Antibody replacements against an HTH arsR-type domain-containing protein

The target, an HTH arsR-type domain-containing protein: MENKYQNNAKVFKALCDPNRLMIMEMLQSGERCACEILEDLQIGQSTLSHHMKILCDSGLVDSRREGKWMYYSINKEGCEAAKNLLDEITSQKESNNVGGQKCEC

The starting Fv, with heavy (HC) and light (LC) chains each numbered sequentially: VH: QVQLVQSGAEVKKPGASVKVSCKASGYNFTDGAMHWVRQAPGQGLEWMGYIVIEEDMAKYHQNFKDRVTMTRDTSISTAYMELSRLRSDDTAVYYCARRLPLILLITSFYYWGQGTTVTVSS VL: DIVMSQSPSSLSASVGDRVTITCKSSQSLYGNTIYKNSVAWYQQKPGKSPKLLIYWISKRLSGVPDRFSGSGSGTDFTLTISSLQPEDFATYYCQQKLRYYTFGQGTKLEIK

Predicted structure:
């Protein structure tokens, strides 16, 4: 079982690529077939398969198969979880200084 | 030089099918997609769809989805568009077209075939 | 998807005139970094295939005379011919892309 930091890192790694950011933007307008992503980004199937595996494994994108065609869409719950994660890890929290012990630096 | 050479004019009756060919030369045919655009007499341009050549994957405009099939034969560098159940309002000039290659986000058709006139009459 | 409304449908002008052709998109793509600049302009002469003039709203193809210019943003885009020449008699089309490739209805430019 991966620890929570490994799982959380997958989300940020998935978005840390120009092609994957463009794919996410393409999916904002609804479900897309693999052909649309191949044509619009001028990339090959092996490159697309690589990117889509990363995006799907992160929980940001869903895939479905219809016949021999792959289709991709935003995973709404996964994207909401990712936004909440970013908010959580960047929030300031109130200090609980109960002992008065000083750091020996 | 890149050239797209299409098959000759066709006259068809309603209910028939037509298959237009587009032979490409001057570039690696498997790079990218071939698009099809038609123009009815005195009318504007209407995008029909494309086929991604290497992957043999097609995307069709919803208006043609049930009647159009786009295929290719890579051994002779030729793309095909077949339109079935023809109606009189399918009378048009049919073009194959290609984007500028390898330039991200250029969504414009630089290379065009000469056009194929398809006439559908009773 | 997008509808491109082109105006005027036709116009007549004299050699040397400045003409402007307008396209209005049914929705702004401003916030879409992939497609916001997807506007192109084509020239088509009778019996000929369309010829690409301008892509990315304002980028003139090599070999296209500099009297042709494109501009616009949001939903409003224009093609301008600054000093009309006899060879500019043609029909002009705008085009935008989101899911589909969408053309305007065309503007027939006739030279008096």
């Amino acid at each position: 079982m991966e620890n929570k930091y490994q799982n959380n890192a997958k989300v940020f790694k998935a978005l840390c690529d120009p092609n994957r950011l463009m794919i996410m933007e393409m999916l904002q307008s609804g479900e897309r077939c693999a052909c649309e992503i191949l044509e619009d980004l001028q990339i090959g199937q092996s490159t697309l398969s690589h990117h889509m595996k990363i995006l799907c494994d992160s929980g940001l994108v869903d895939s479905r198969r219809e016949g021999k065609w792959m289709y991709y869409s935003i995973n709404k719950e996964g994207c909401e979880a990712a936004k909440n994660l970013l908010d959580e890890i960047t929030s300031q929290k109130e200090s609980n200084n109960v002992g008065g012990q000083k750091c020996e630096c | 030089q890149v050239q797209l050479v299409q098959s000759g004019a066709e006259v068809k009756k309603p209910g028939a099918s037509v298959k237009v060919s587009c032979k490409a030369s001057g570039y690696n045919f498997t790079d990218g997609a071939m698009h099809w655009v038609r123009q009815a007499p005195g009318q504007g341009l209407e995008w029909m769809g494309y086929i991604v050549i290497e992957e043999d994957m097609a995307k069709y405009h919803q208006n043609f989805k049930d009647r159009v099939t786009m295929t290719r034969d890579t051994s002779i560098s030729t793309a095909y568009m077949e339109l079935s159940r023809l109606r009189s309002d399918d009378t048009a000039v049919y073009y194959c077209a290609r984007r500028l290659p390898l330039i991200l986000l250029i969504t414009s058709f630089y290379y065009w075939g000469q056009g194929t006139t398809v006439t559908v009459s009773s | 998807d997008i509808v491109m409304s082109q105006s005027p449908s036709s116009l007549s002008a004299s050699v040397g005139d400045r003409v402007t052709i307008t396209c209005k998109s049914s929705q702004s793509l401003y916030g879409n970094t992939i497609y916001k600049n997807s506007v192109a302009w084509y020239q088509q002469k009778p019996g000929k295939s369309p010829k690409l003039l301008i892509y990315w709203i304002s980028k003139r193809l090599s070999g296209v005379p500099d009297r042709f210019s494109g501009s616009g943003s949001g939903t409003d885009f224009t093609l301008t011919i600054s000093s009309l020449q006899p060879e500019d008699f043609a029909t002009y089309y705008c085009q935008q892309k989101l899911r589909y490739y969408t053309f305007g209805q065309g503007t027939k430019l006739e030279i008096k």

All structures and outcomes here come from comparing computed models, and none is measured.

1. The first replacement is LC Tyr35Leu, in CDR-L1, where the tyrosine lies against target Asp40 and hydrogen-bonds to it. Predicted engagement of the target wanes, so the starting design remains the current lead. The model cannot place the variant reliably, although leucine's inability to make that hydrogen bond may contribute.

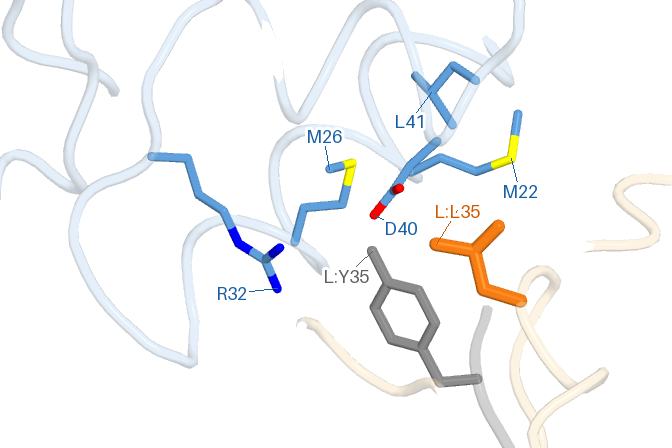
LC Tyr35Leu overlaid on the earlier pose, with the old side chain gray, the new one orange, and target Met22, Met26, Arg32, Asp40 and Leu41 blue. These views use one predicted model apiece and draw its polar contacts as dashes; only those that persist from model to model count as bonds in the text.

2. HC Leu102Gly removes a CDR-H3 side chain that only grazes target Gln42. With it in place, the antibody is predicted to bind better and becomes the current lead. Glycine is equally marginal to the interface, while LC Leu98 gains contacts with target Ser29 and Arg32. Local contacts do not explain the gain; glycine may let the loop settle more comfortably.

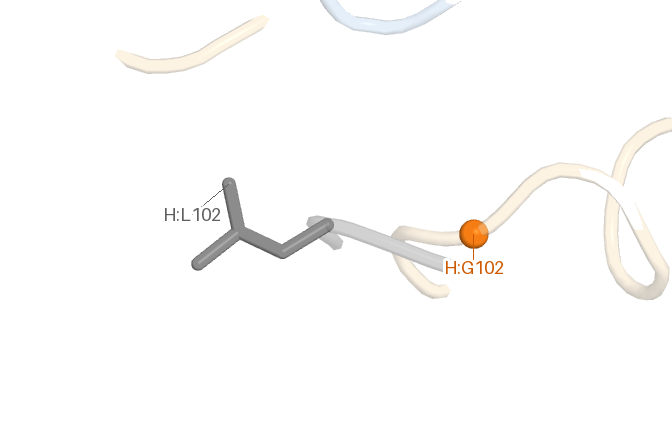
HC Leu102Gly, with no target residue near enough to be drawn.

3. HC Tyr50Asn replaces a CDR-H2 ring that rests on target Glu39. Modelled binding is far worse than that of the current lead, which stays. No dependable pose emerges, but a small amide probably cannot fill the space the ring occupies.

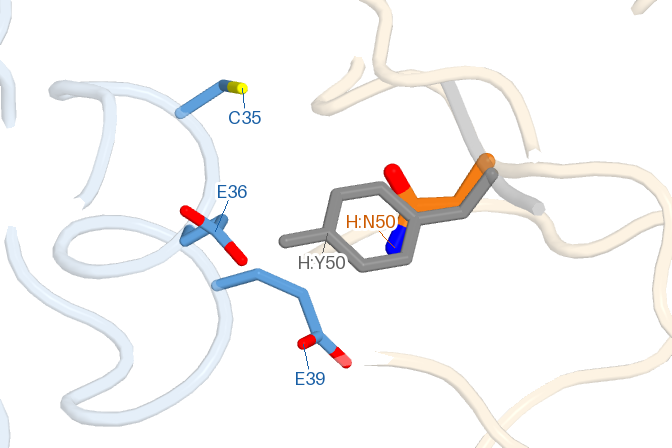
HC Tyr50Asn with target Cys35, Glu36 and Glu39.

4. LC Tyr101Arg changes a CDR-L3 residue in faint contact with target Glu39 and Asp40. By the model's reckoning, the variant binds about as well as the current lead, and it is not kept. Arginine forms a salt bridge with target Glu39, whose benefit may be offset by the cost of stripping water from both charges.

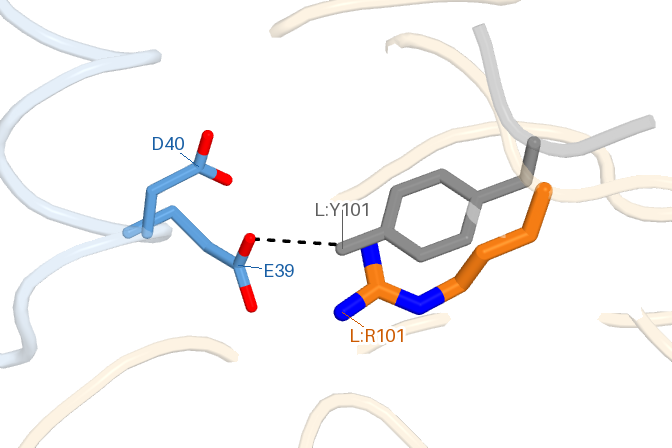
LC Tyr101Arg with target Glu39 and Asp40.

5. This step combines HC Ile106Phe with LC Tyr35Leu/Leu98Phe. On the target, the isoleucine touches Asp40, the tyrosine Met26, Arg32 and Asp40, and the leucine Ser29 and Arg32. Computed engagement falls sharply, and the set is dropped. HC Phe106 only skims target Gln42, LC Leu35 lies against target Met22 and Glu25, and LC Phe98 retains only target Ser29. Losing the hold on target Arg32 and Asp40 is a likely cause, though no single replacement can be blamed.

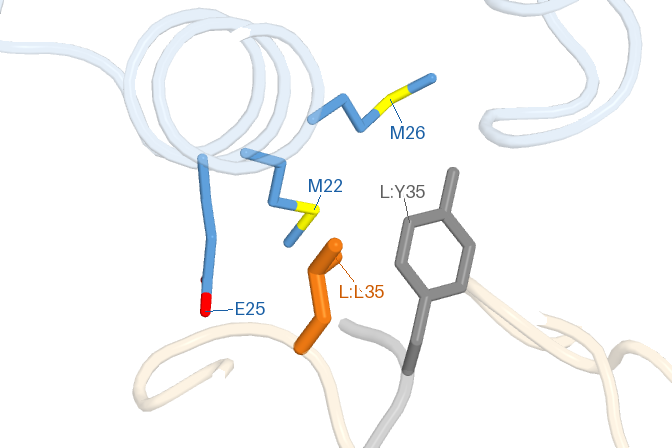
LC Tyr35Leu with target Met22, Glu25 and Met26.

6. HC Arg99Lys/Leu104Pro alters CDR-H3, where the arginine meets target Gln42 and the backbone of Glu39, and the leucine has no lasting contact. With both replacements, the antibody is expected to bind better and becomes the current lead. Lysine keeps those contacts and adds a salt bridge to target Glu39, while proline nestles against target Met22 and Leu41. The backbones of HC Leu100 and Ile103 also hydrogen-bond to target Gln42, suggesting that the pair seats the whole loop better.

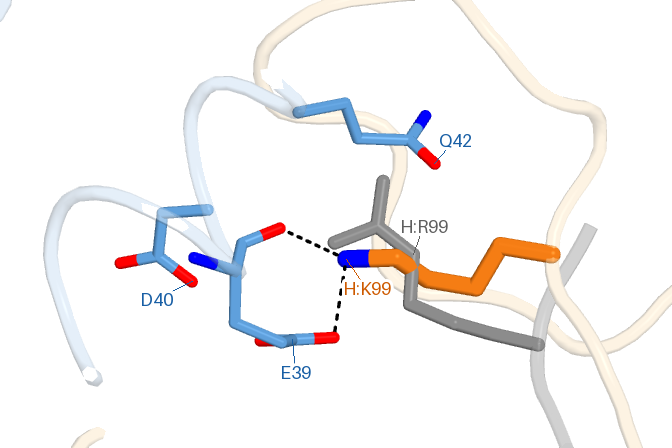
HC Arg99Lys with target Glu39, Asp40 and Gln42.

7. Next come HC Tyr50His/Gly102Thr and LC Ile34Arg. On the target, the tyrosine touches Glu39, the glycine brushes Gln42, and the isoleucine covers Met22, Glu25 and Met26. Predicted binding is far worse than that of the current lead, so none is kept. Histidine still reaches target Glu39, but threonine has no stable partner and arginine hardly meets target Met22 and Glu25. A charge beside the methionines, a smaller ring and a stiffer loop could each contribute.

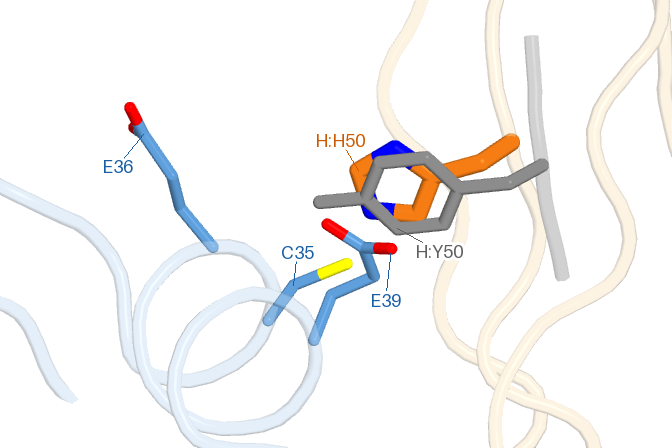
HC Tyr50His with target Cys35, Glu36 and Glu39.

8. HC Leu100Val is paired with LC Tyr35Asn. The leucine's backbone hydrogen-bonds to target Gln42, and the tyrosine to target Arg32 and Asp40. The model rates the variant about level with the current lead, which stays. Valine preserves the backbone bond, while asparagine loses regular contact with the target. HC Leu105 gains packing against target Asp40, so the remodelled CDR-H3 may make the tyrosine more dispensable than in step 1.

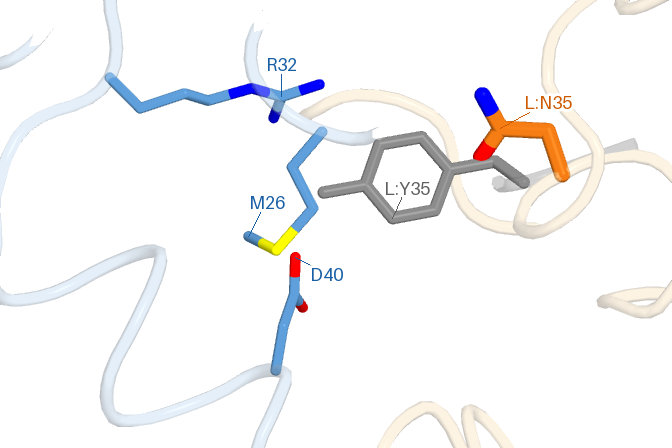
LC Tyr35Asn with target Met26, Arg32 and Asp40.

9. HC Pro101Tyr accompanies LC Arg99Gln/Tyr101Arg. The proline grazes target Gln42, LC Arg99 bonds to the target Glu31 backbone beside the like-charged Arg32, and LC Tyr101 hydrogen-bonds to target Glu39. Predicted engagement is essentially unchanged, and the current lead stands. The new tyrosine leans on target Gln42, glutamine disengages, and the new arginine pairs with target Glu39. Relief of repulsion may balance the lost contacts.

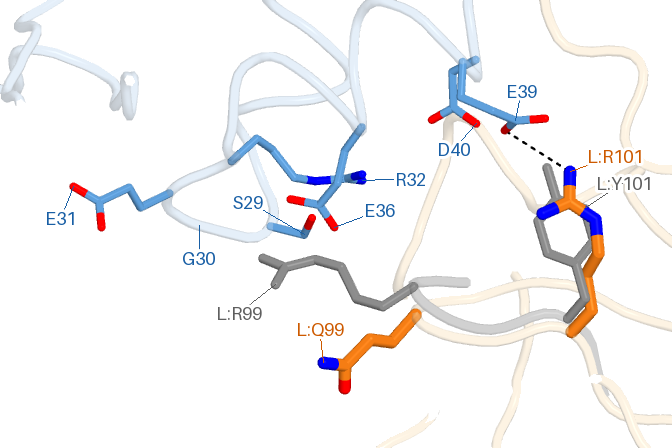
LC Arg99Gln/Tyr101Arg with target residues including Glu31, Arg32, Glu36 and Glu39.

10. This step makes HC Glu55Ile/Lys59Leu/Leu105Phe. On the target, the glutamate touches Leu38 and Gln45, the lysine forms a salt bridge with Glu36, and the leucine meets Met22, Leu41 and the Asp40 backbone. With these replacements, the antibody is predicted to bind better and becomes the current lead. Isoleucine adds target Cys35, while neighboring HC Glu54 takes over a hydrogen bond to the target Gln45 backbone. HC Leu59 touches target Glu36 without the salt bridge, and phenylalanine extends its packing to target Met26 and Asp40. Broader nonpolar contact probably helps, but the credit cannot be divided.

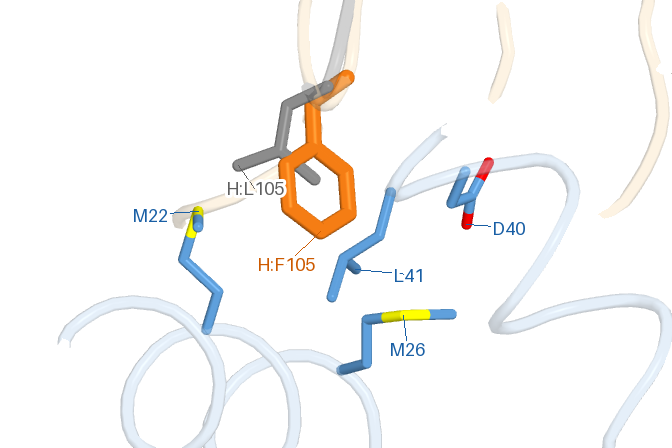
HC Leu105Phe with target Met22, Met26, Asp40 and Leu41.

11. HC Tyr50Gly/Val52Thr comes with LC Ile34Val. On the target, the tyrosine contacts Glu39, the valine Cys35 and Leu38, and the isoleucine Met22 and Glu25. Computed binding is worse than that of the current lead, and the set is dropped. Glycine loses contact, threonine makes only glancing ones, and LC Val34 touches target Glu25 and Met26 without its predecessor's backbone hydrogen bond. Thinner CDR-H2 packing is a plausible cause, consistent with step 3.

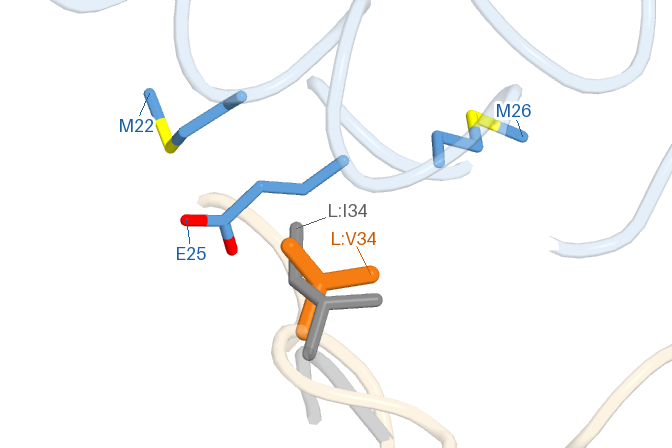
LC Ile34Val with target Met22, Glu25 and Met26.

12. HC Ala58Trp enlarges a CDR-H2 residue that scarcely reaches target Trp69. By the model's reckoning, the variant is about as good a binder as the current lead, so alanine stays. Tryptophan lies against target Lys68 and Trp69, perhaps too peripherally for the added contact to matter.

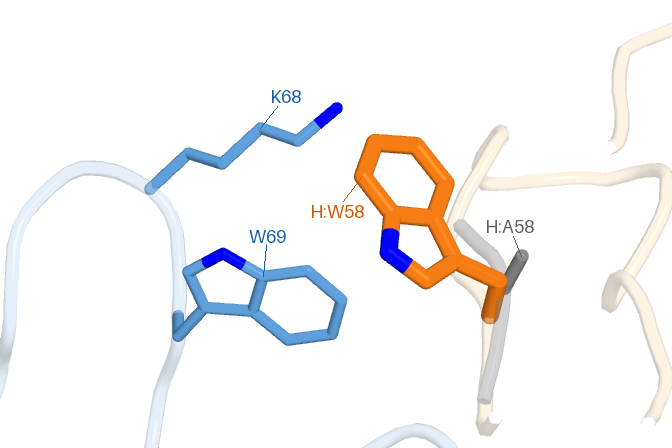
HC Ala58Trp with target Lys68 and Trp69.

13. HC Ile103Leu/Phe105Leu joins LC Ile34Leu. HC Ile103 bonds through its backbone to target Gln42, the phenylalanine covers target Met22, Met26, Asp40 and Leu41, and LC Ile34 meets target Met22 and Glu25. Modelled engagement holds about steady, and the current lead is retained. The backbone bonds at all three positions survive. HC Leu105 gives up target Met26 as LC Leu34 picks it up, so these nonpolar residues may compensate for one another.

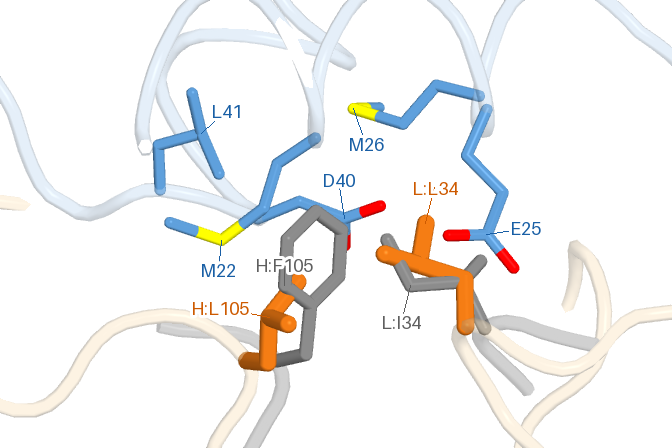
HC Phe105Leu and LC Ile34Leu with target Met22, Glu25, Met26, Asp40 and Leu41.

14. HC Met57Asp/Phe105Arg is tried with LC Thr33Ser. On the target, the methionine touches Lys68 and Trp69, the phenylalanine covers the patch around Met22, and the threonine hydrogen-bonds to Glu25. With these in place, the antibody is expected to bind worse, and none is kept. Aspartate meets target Cys35 and Trp69, and serine still bonds to target Glu25. Arginine keeps target Met22 and Leu41 but loses Met26 and Asp40, backbone bond included. Charge probably suits this patch poorly, though its effect is not isolated.

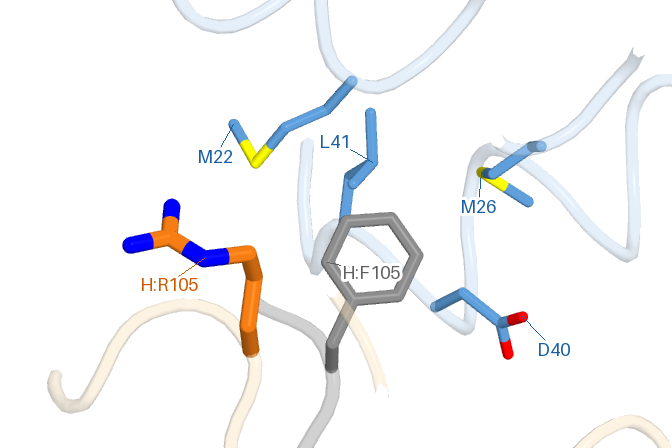
HC Phe105Arg with target Met22, Met26, Asp40 and Leu41.

15. HC Ile55Tyr/Gly102His replaces an isoleucine lying against target Cys35, Leu38 and Gln45, and a glycine that brushes target Gln42. Predicted binding is far worse than that of the current lead, which stays. Tyrosine trades target Cys35 for a hydrogen bond to the Gln45 backbone, while histidine remains marginal. These modest changes hardly explain so large a drop; crowding in CDR-H2 or the loss of glycine's flexibility may be responsible.

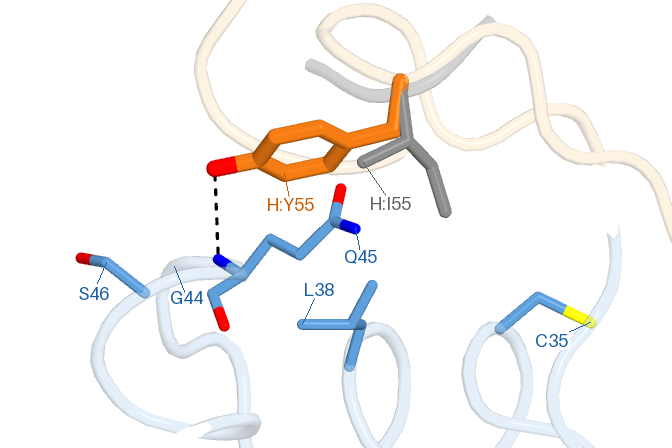
HC Ile55Tyr with target Cys35, Leu38, Gly44, Gln45 and Ser46.

16. LC Thr33Tyr/Lys59Thr changes a threonine hydrogen-bonded to target Glu25 and a CDR-L2 lysine with no persistent target contact. The model judges the variant about equal to the current lead, and it is not adopted. Tyrosine rests against target Glu25, perhaps making up for the lost bond, and LC Thr59 stays out of the interface.

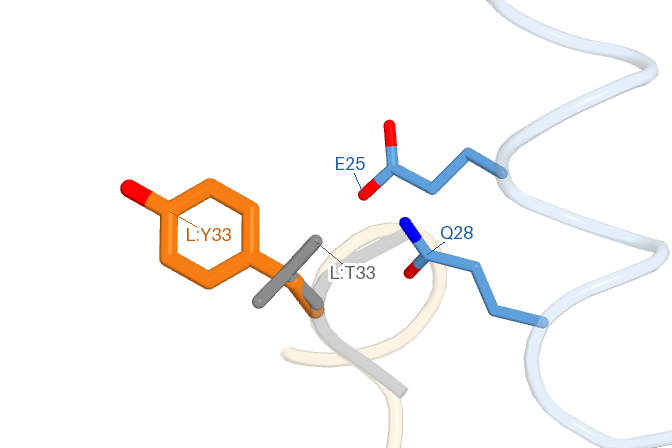
LC Thr33Tyr with target Glu25 and Gln28.

The best design overall is that of step 10, which carries HC Glu55Ile/Lys59Leu/Arg99Lys/Leu102Gly/Leu104Pro/Leu105Phe and an unchanged LC. Its interface is modelled with confidence, and it is predicted to bind far better than the start.

Its sequence: VH: QVQLVQSGAEVKKPGASVKVSCKASGYNFTDGAMHWVRQAPGQGLEWMGYIVIEIDMALYHQNFKDRVTMTRDTSISTAYMELSRLRSDDTAVYYCARKLPGIPFITSFYYWGQGTTVTVSS VL: DIVMSQSPSSLSASVGDRVTITCKSSQSLYGNTIYKNSVAWYQQKPGKSPKLLIYWISKRLSGVPDRFSGSGSGTDFTLTISSLQPEDFATYYCQQKLRYYTFGQGTKLEIK

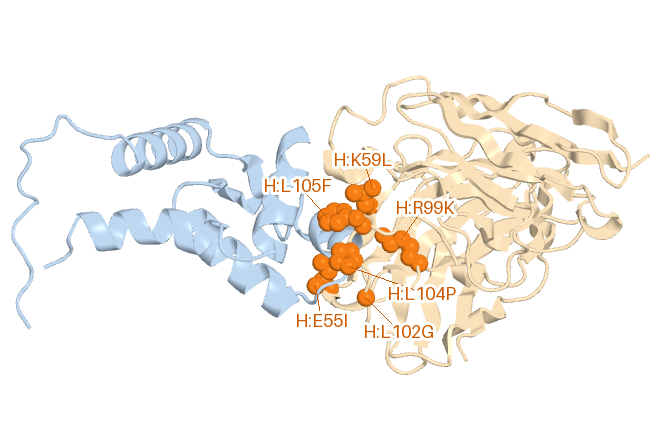
The final complex, with the target pale blue, the antibody pale orange and side chains that differ from the start as orange spheres.

For this target, the predictions favor nonpolar cover on two patches and polar partners for its acidic residues. The patch of target Met22, Met26 and Leu41 suits HC Pro104, phenylalanine or leucine at HC 105, and isoleucine or leucine at LC 34. Target Cys35 and Leu38 suit compact aliphatic residues, HC Val52 and Ile55. Target Glu39 is held by HC His35 and Lys99, LC Tyr101 and the ring of HC Tyr50, whose every tested replacement belongs to a variant predicted to be weaker. Target Asp40 pairs with LC Lys97 and Tyr35, although the tyrosine appears less important once CDR-H3 is remodelled. That loop does best with glycine at HC 102 and backbone hydrogen bonds to target Asp40 and Gln42.

The predictions argue against shrinking HC Tyr50, adding a side chain at HC 102 or placing leucine at LC 35. Less certainly, since the evidence comes from combined replacements, they disfavor arginine at HC 105 or LC 34 and a bulky ring at HC 55. An extra salt bridge from LC 101 or a larger residue at HC 58 adds contact without improving predicted binding.